# A minibinder against an Azospirillaceae response regulatory domain

The target is a response regulatory domain-containing protein from Azospirillaceae: MTTILIIDDSQLARNMVSGMVRGARPDWFIVTAKNADDALEKVNDVVPDVAIVDFNMPGMDGLNLSCALHERFPALDISILTANVQDSIRRKVTDKGFRFVEKPITQDKMRELLATIA

The starting design is a 93-residue minibinder: PTAEEIREITEQVFPILGRLLFEKGRAKGFSDGELERGARRFFRQEKNRRVFLEGVQKAVLERRSRPGDEAFLRSMQLVVAEAAVDAIIDEMQ

The two are predicted to dock like this:
């Protein structure tokens, strides 16, 4: 069974992304986390297959968290969501081998993203 | 998305949000006054307004991708409204 980890410091954002994932992949298991520490603790109990990571979070940002998750789970498919589309940020994300996804993400874009992974 | 499109979709989302807030909030045992205060407090926070705006922008883009599909638009508006209601109630608890 595929496990997806959704990390965002906004409850509203976690709710919206979870709803889109549930609509696209109702058979996937969803784990949410409110920050980097919460995410790193939760992956002690589950092995994620997919991660959707918000870039702008207080404390450890999404790129640094994604690097830590990738180091621990080399097979983890990581997508970083951001409203900041500056070329320098996009390059940093893609140079690390992570997907760069511009907010807002539509239901059709979510279906496309998850179909590419699965 | 244009300011007019955002305003139009926002105006359509808020009645849905209000109805869901009172339905779910009353089921959790909150009074109408508590729910109104909780929603006001939630939307006074800039982060919550920004993320809500992102949800509205998503709905605008969804409408553009499927023009004339009113059932699809309504389902997208419902997603935004429900997500906000659940976040408001979680913050109140």
């Amino acid at each position: 069974m595929t496990t997806i980890l959704i990390i965002d410091d906004s409850q509203l954002a976690r709710n919206m992304v979870s709803g889109m994932v549930r609509g696209a992949r109702p058979d996937w298991f969803i784990v949410t986390a409110k920050n980097a520490d919460d995410a790193l603790e939760k992956v002690n109990d589950v092995v994620p297959d997919v991660a959707i990571v918000d870039f702008n979070m207080p404390g450890m940002d999404g790129l640094n968290l994604s690097c830590a998750l990738h180091e621990r789970f080399p097979a983890l498919d990581i997508s970083i969501l951001t409203a900041n589309v500056q070329d320098s940020i996009r390059r940093k994300v893609t140079d690390k081998g992570f997907r760069f996804v511009e907010k807002p993400i539509t239901q059709d874009k979510m279906r496309e993203l998850l179909a590419t992974i699965a | 998305p244009t300011a007019e499109e955002i305003r139009e979709i926002t105006e359509q989302v808020f009645p849905i949000l209000g109805r869901l807030l009172f339905e779910k909030g009353r089921a959790k045992g909150f009074s109408d006054g508590e729910l109104e205060r909780g929603a006001r407090r939630f939307f006074r926070q800039e982060k919550n307004r920004r993320v809500f705006l992102e949800g509205v922008q998503k709905a605008v883009l969804e409408r553009r991708s499927r023009p004339g599909d009113e059932a699809f638009l309504r389902s997208m508006q419902l997603v935004v409204a429900e997500a906000a209601v659940d976040a408001i109630i979680d913050e109140m608890q």

The site has two parts. One is a target helix that exposes L12, A13, M16 and M20 beside the polar Q11 and N15, with D9 and S10 in the loop before it. The other is the target loop from K103 to T106, which leads into a helix at Q107 and D108. The binder faces the site mainly with its helices 3 and 4.

All structures and binding outcomes here come from prediction, and none has been measured. Each mutant is compared with the parent, meaning the best design up to that point.

## The L12 patch, the K103 loop and their surroundings

Predicted binding after A84G is worse than that of the parent. Binder A84, on helix 4, only grazes target L12, yet the glycine mutant has no reliable docking position. Glycine makes helices more flexible, so the cost may lie in the stability of helix 4 more than in the lost contact.

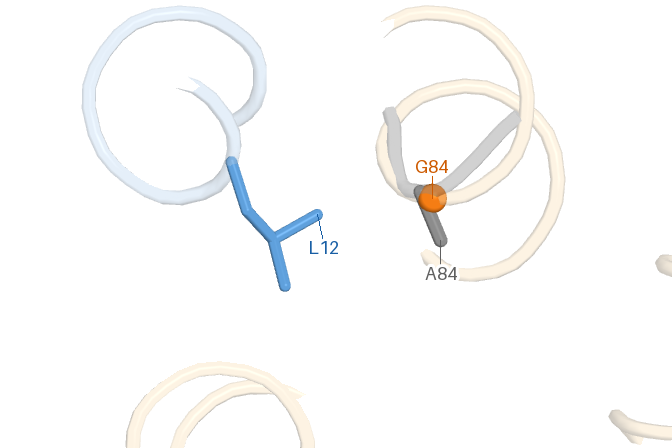
A84G beside target L12, with the old side chain in gray, the new one in orange and the target in blue. The close-ups each come from a single predicted structure, whose polar contacts are dashed; a bond that most other predictions lack is treated as absent in the text.

The V51L mutant is one to drop, as it is expected to bind the target less well. Binder V51, on helix 3, rests against target L12 and A13, and with leucine the complex becomes uncertain. Both side chains are hydrophobic, which suggests that the longer leucine is a poor fit for the space.

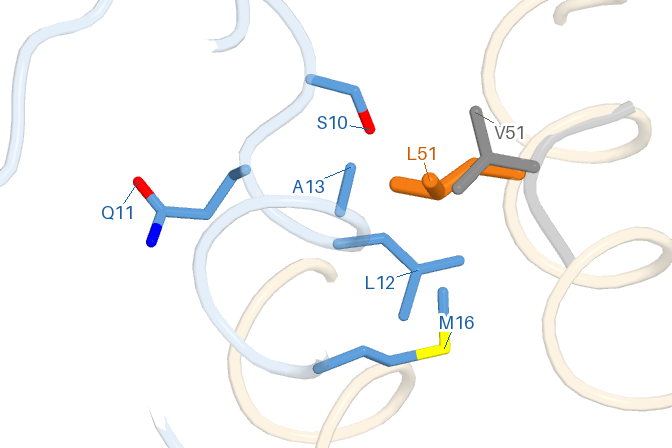
V51L laid onto the parent's pose, with target S10, Q11, L12, A13 and M16.

For F72A, the computed verdict is an improved binder, and the change is carried forward. Neither side chain at this helix 4 position makes a steady target contact here. Elsewhere, binder M76 now meets target M20 and Q107, and binder V79 meets target M16. Binder F52 loses its packing against target L12, as do binder K58 and E62 against target T106. Removing the bulky ring may let helix 4 settle closer to the target.

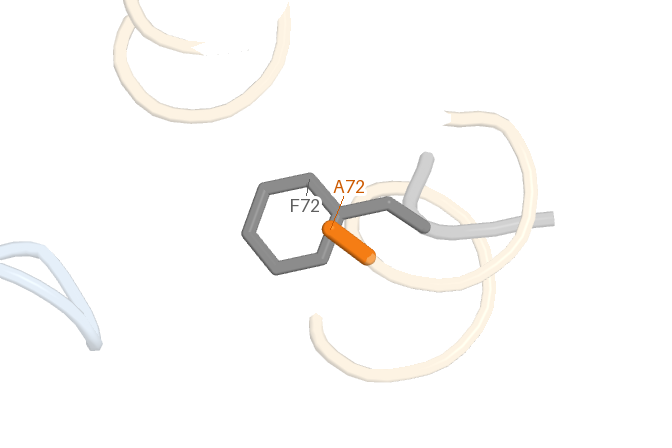
F72A, with no target residue near enough to be drawn.

The prediction for Q57H is greatly impaired binding. Binder Q57, on helix 3, just brushes target P104, and the histidine mutant cannot be placed with confidence. So light a contact does not explain so large a loss.

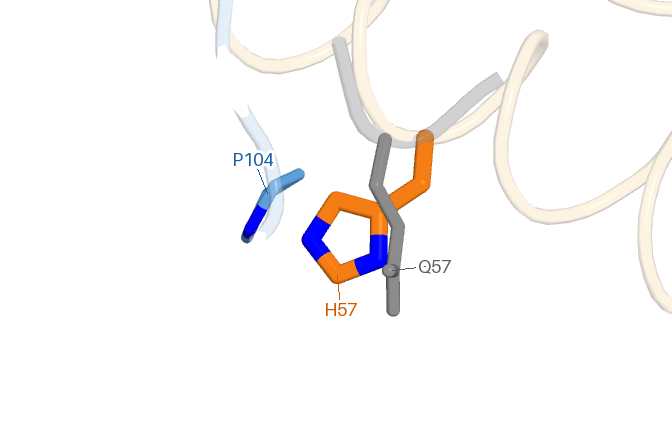
Q57H next to target P104.

As a variant of the parent, E54M is modelled as a much weaker binder. Binder E54 forms a salt bridge with target K103, while the mutant finds no convincing bound arrangement. Methionine has similar reach but no charge, so the missing ion pair is the likely cause.

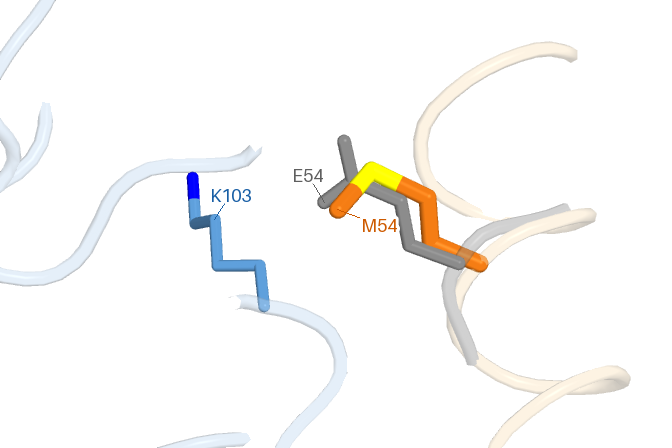
E54M next to target K103.

After V51A, computed binding is far worse than the parent's. Valine's contact with target L12 and A13 gives way to an uncertain complex. Alanine probably leaves this spot underfilled, and together with V51L the result suggests a narrow tolerance for size and shape.

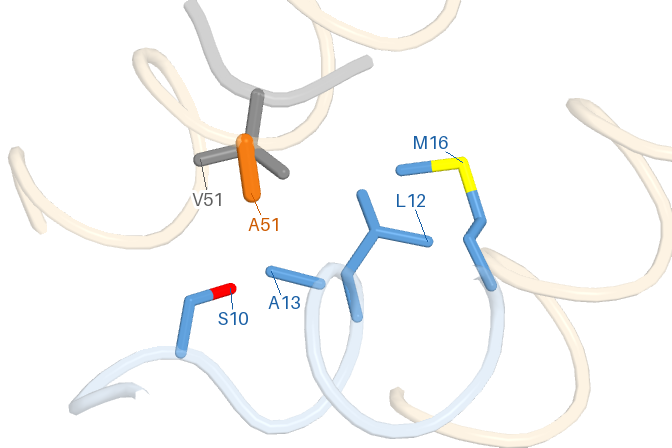
V51A with target S10, L12, A13 and M16.

## The target's methionines and the polar rim

The D90E mutant shows no predicted gain or loss, so the parent stays. On binder helix 4, either acid lies against target Q11 and hydrogen bonds to it, so the extra methylene seems easy to accommodate. A hydrogen bond from binder K47 to the backbone of target D9 disappears at no evident cost.

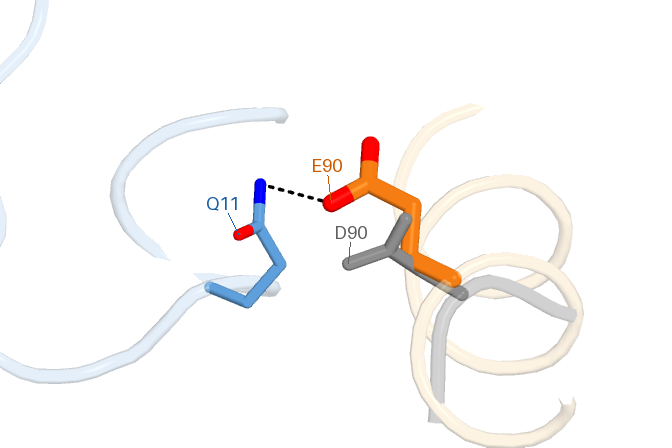
D90E beside target Q11.

For V79I, the modelled verdict is a better binder, and the change joins F72A in the parent. Valine at this helix 4 position touches target M16 and G19. Isoleucine keeps both and extends to target M20 and Q107. Binder F52 also returns to target L12, and binder S75 gains a hydrogen bond to target Q107. The added carbon plausibly fills spare room by the methionines, where target G19 has no side chain to get in the way.

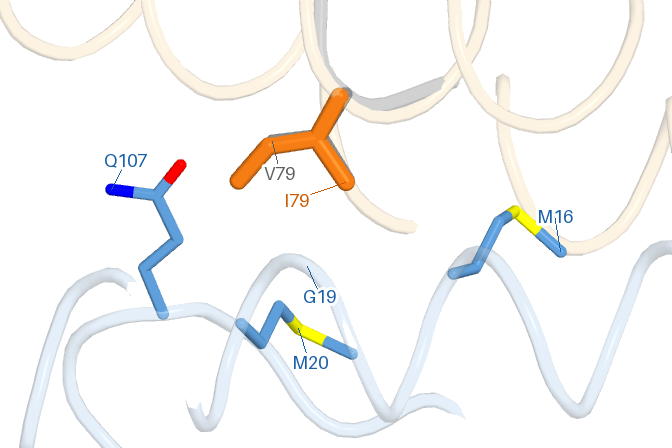
V79I among target M16, G19, M20 and Q107.

The calculation for S65N gives essentially unaltered binding, and the change is not kept. Binder S65, at the end of helix 3, is only just within reach of target D108, and asparagine makes no lasting contact. Binder E62 loses its hydrogen bond to the backbone of target Q107, apparently without penalty.

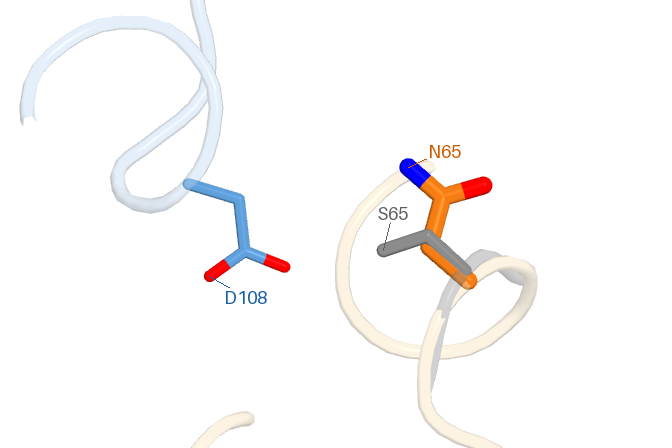
S65N near target D108.

Relative to the parent, M76Q is predicted to be a far weaker binder. Binder M76, on helix 4, nestles against target M20 and Q107, and with glutamine no dependable pose emerges. The two side chains are similar in length, so the likely problem is a polar amide on a greasy surface.

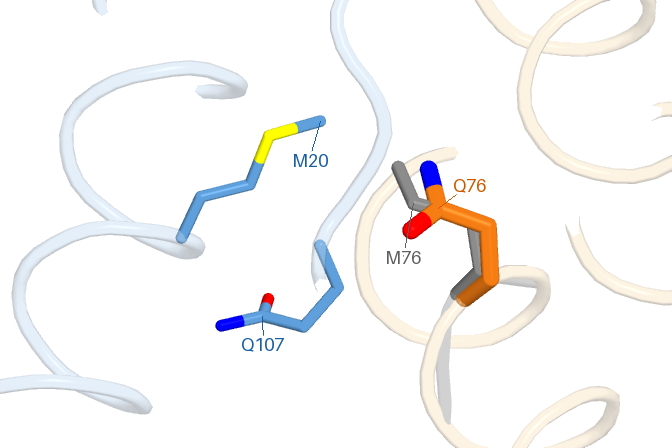
M76Q with target M20 and Q107.

Expected binding after M76F is much worse than that of the parent. Phenylalanine still contacts target M20 and Q107, and binder K58 and D90 pick up packing against target P104 and Q11, respectively. However, binder F52 leaves target L12, binder E54 loses its salt bridge to target K103, and binder S75 loses its hydrogen bond to target Q107. The rigid ring may shift the whole binder where flexible methionine can adapt.

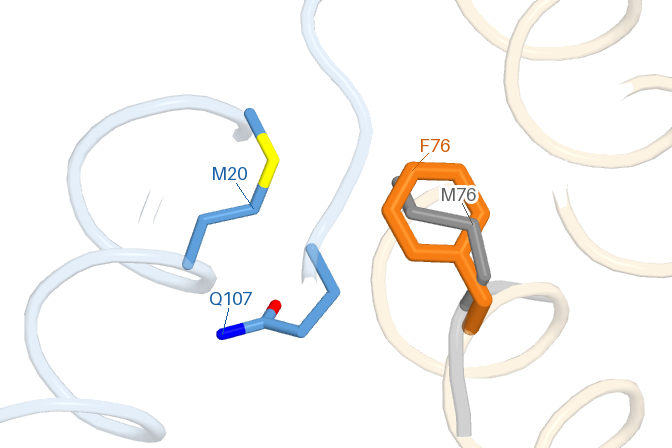
M76F with target M20 and Q107.

The V80L mutant is set aside, with weaker predicted binding. Either residue on binder helix 4 touches target M16. With leucine, binder K58 gains contact with target P104, but the salt bridge from binder E54 to target K103 is lost. The extra bulk may nudge the binder enough to separate that pair.

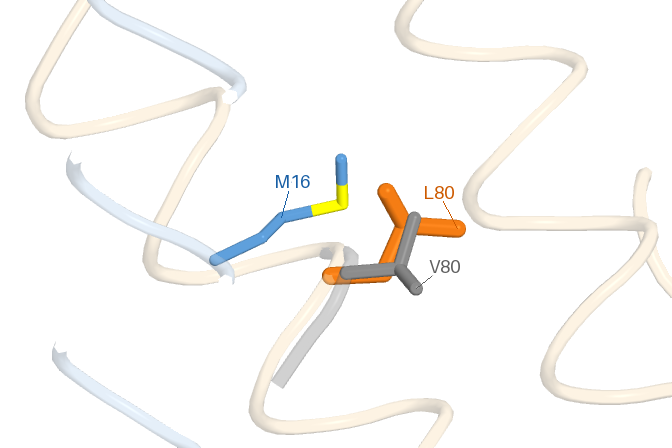
V80L beside target M16.

## The target stretch from D9 to M16

For K47I, the predicted verdict is an impaired binder. Binder K47, early in helix 3, pairs with the charge of target D9 and lies along target S10. Isoleucine holds neither contact, presumably because it lacks both the reach and the positive charge.

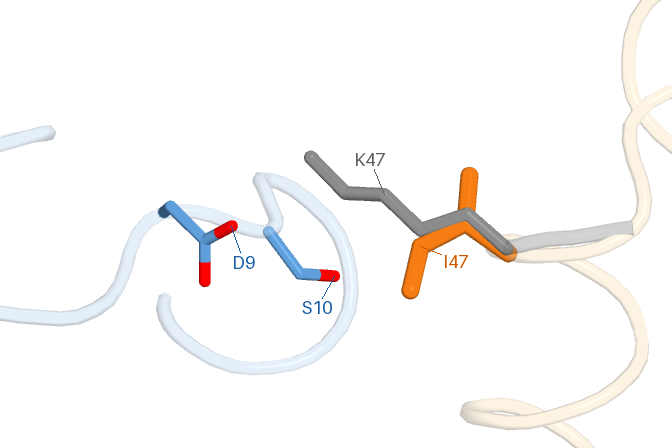
K47I with target D9 and S10.

Modelling of F52D gives severely impaired binding. The ring of binder F52 leans on target L12, and the aspartate mutant has no well-defined position on the target. F72A improved the design despite losing this contact, so the damage probably goes further: a charge in hydrophobic surroundings could disturb both the interface and the binder's own packing.

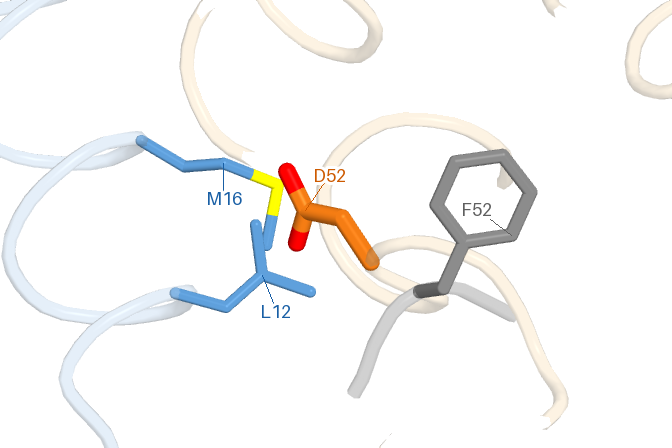
F52D laid onto the parent's pose, with target L12 and M16.

Compared with the parent, V51K is expected to be a much weaker binder. Valine's fit against target L12 and A13 is again replaced by an unresolved complex. Lysine brings length and charge to what appears to be a snug nonpolar spot, consistent with the leucine and alanine results.

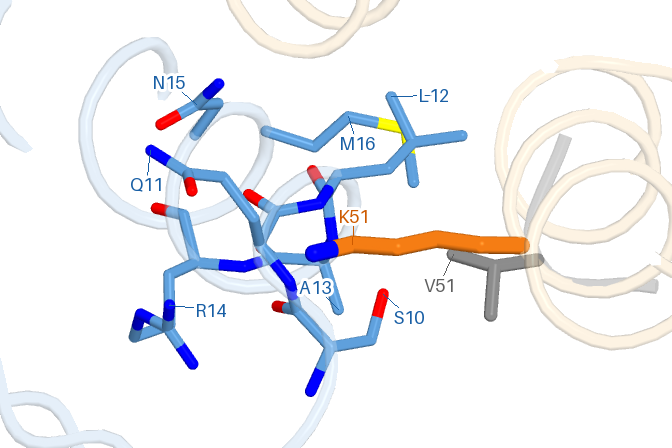
V51K laid onto the parent's pose, with target residues S10 through M16.

After A83F, modelled binding falls far below that of the parent. Binder A83 sits against target N15 and M16, and its backbone hydrogen bonds to that asparagine. With phenylalanine the binder no longer docks convincingly. Helix 4 probably runs too close to the target here to admit a ring.

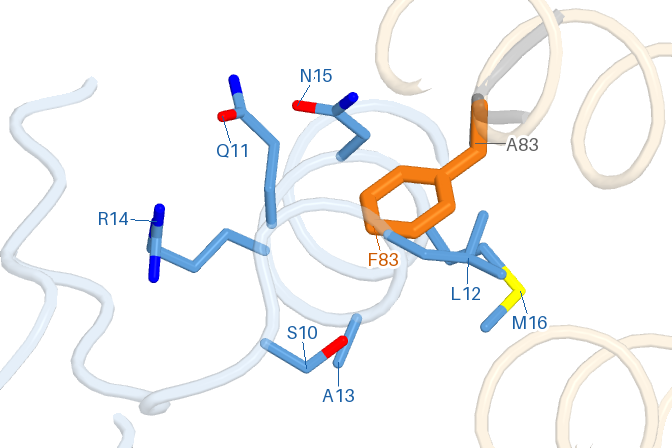
A83F laid onto the parent's pose, with target residues S10 through M16.

## Around target I105 and Q107

The E62L mutant is dropped, since it is computed to bind far worse. Binder E62, on helix 3, hydrogen bonds to the backbone of target Q107, although it sits near the like charge of target D108. Leucine removes that repulsion but cannot make the bond, and merely skims D108. Binder S75 and M76 also lose hold of target Q107, and relief of a repulsion between binder R66 and target R111 does not compensate. S65N lost the same backbone bond harmlessly, so the wider loosening around Q107 may be what matters.

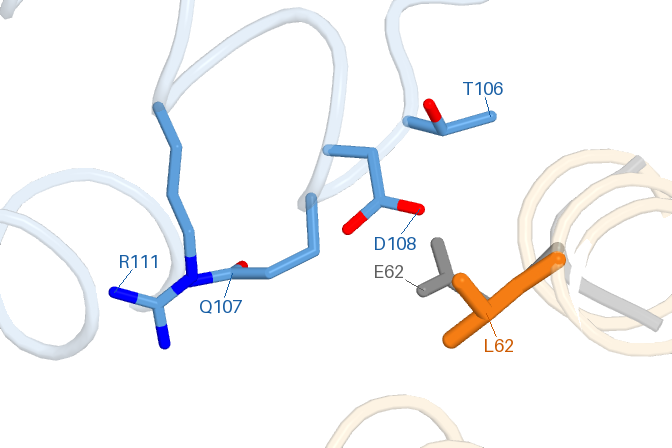
E62L with target T106, Q107, D108 and R111.

For K58H, the computed verdict is a greatly improved binder, which becomes the parent. Lysine at this helix 3 position lies against target M20 and I105. Histidine instead contacts target P104 and I105 and hydrogen bonds to the I105 backbone. Binder L61 now reaches target I105, while binder E62 adds packing and a hydrogen bond with target Q107 and is no longer close to target D108. The compact ring seems to anchor helix 3 on the target loop, helping its neighbours into place.

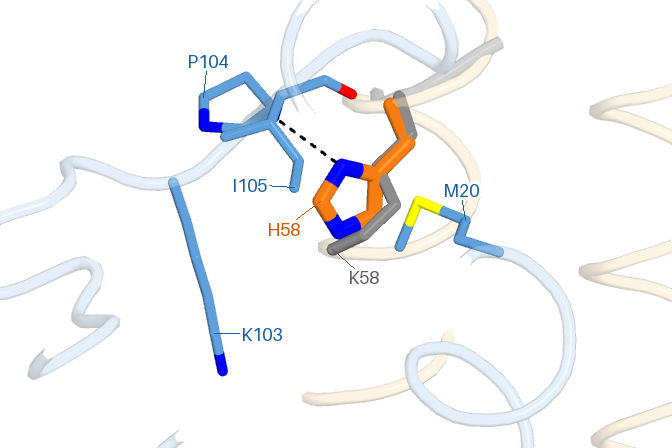
K58H with target M20, K103, P104 and I105.

The prediction for I79T is impaired binding, so isoleucine stays. Binder I79 spans target M16, G19, M20 and Q107, whereas threonine retains only G19. Binder F52 also leaves target L12, and binder E62 gives up its newly gained contacts with target Q107. A smaller, more polar side chain appears to cover the methionines poorly, in line with the gain from V79I.

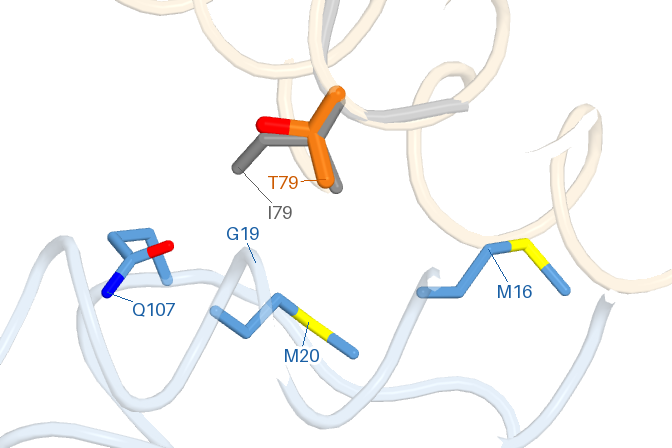
I79T among target M16, G19, M20 and Q107.

## The whole interface

The best design of the series is K58H+F72A+V79I: PTAEEIREITEQVFPILGRLLFEKGRAKGFSDGELERGARRFFRQEKNRRVFLEGVQHAVLERRSRPGDEAALRSMQLIVAEAAVDAIIDEMQ

It is predicted to bind far better than the starting design, and its modelled interface is confident. In this complex, the backbone of binder A72 hydrogen bonds to target Q107, and binder R66 forms a salt bridge with target D108.

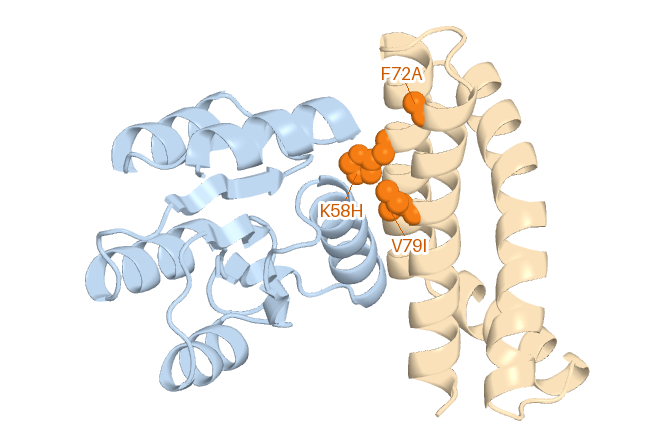
The final complex, with the target in pale blue, the binder in pale orange and the side chains changed by K58H+F72A+V79I as orange spheres.

Along the target helix from L12 to M20, the predictions favor closely sized hydrophobic side chains. Binder V51 and F52 cover target L12, alongside binder F42 and A87. Against the target's methionines, the preferred binder residues are flexible methionine at 76, isoleucine at 79 and valine at 80. Alanine is favored over phenylalanine at binder positions 72 and 83, and over glycine at 84.

Around this patch, the predictions favor matched polar partners: binder K47 for target D9, binder E54 for target K103, binder H58 for the backbone of target I105, and binder E62 for target Q107. Glutamine is preferred to histidine at binder position 57, while positions 65 and 90 tolerate the conservative changes tried.

The changes to avoid, by these predictions, are charged or polar side chains at binder positions 51, 52, 76 and 79, extra bulk at 51, 76, 80 and 83, a smaller residue at 51, and hydrophobic replacements for the charged residues at 47, 54 and 62.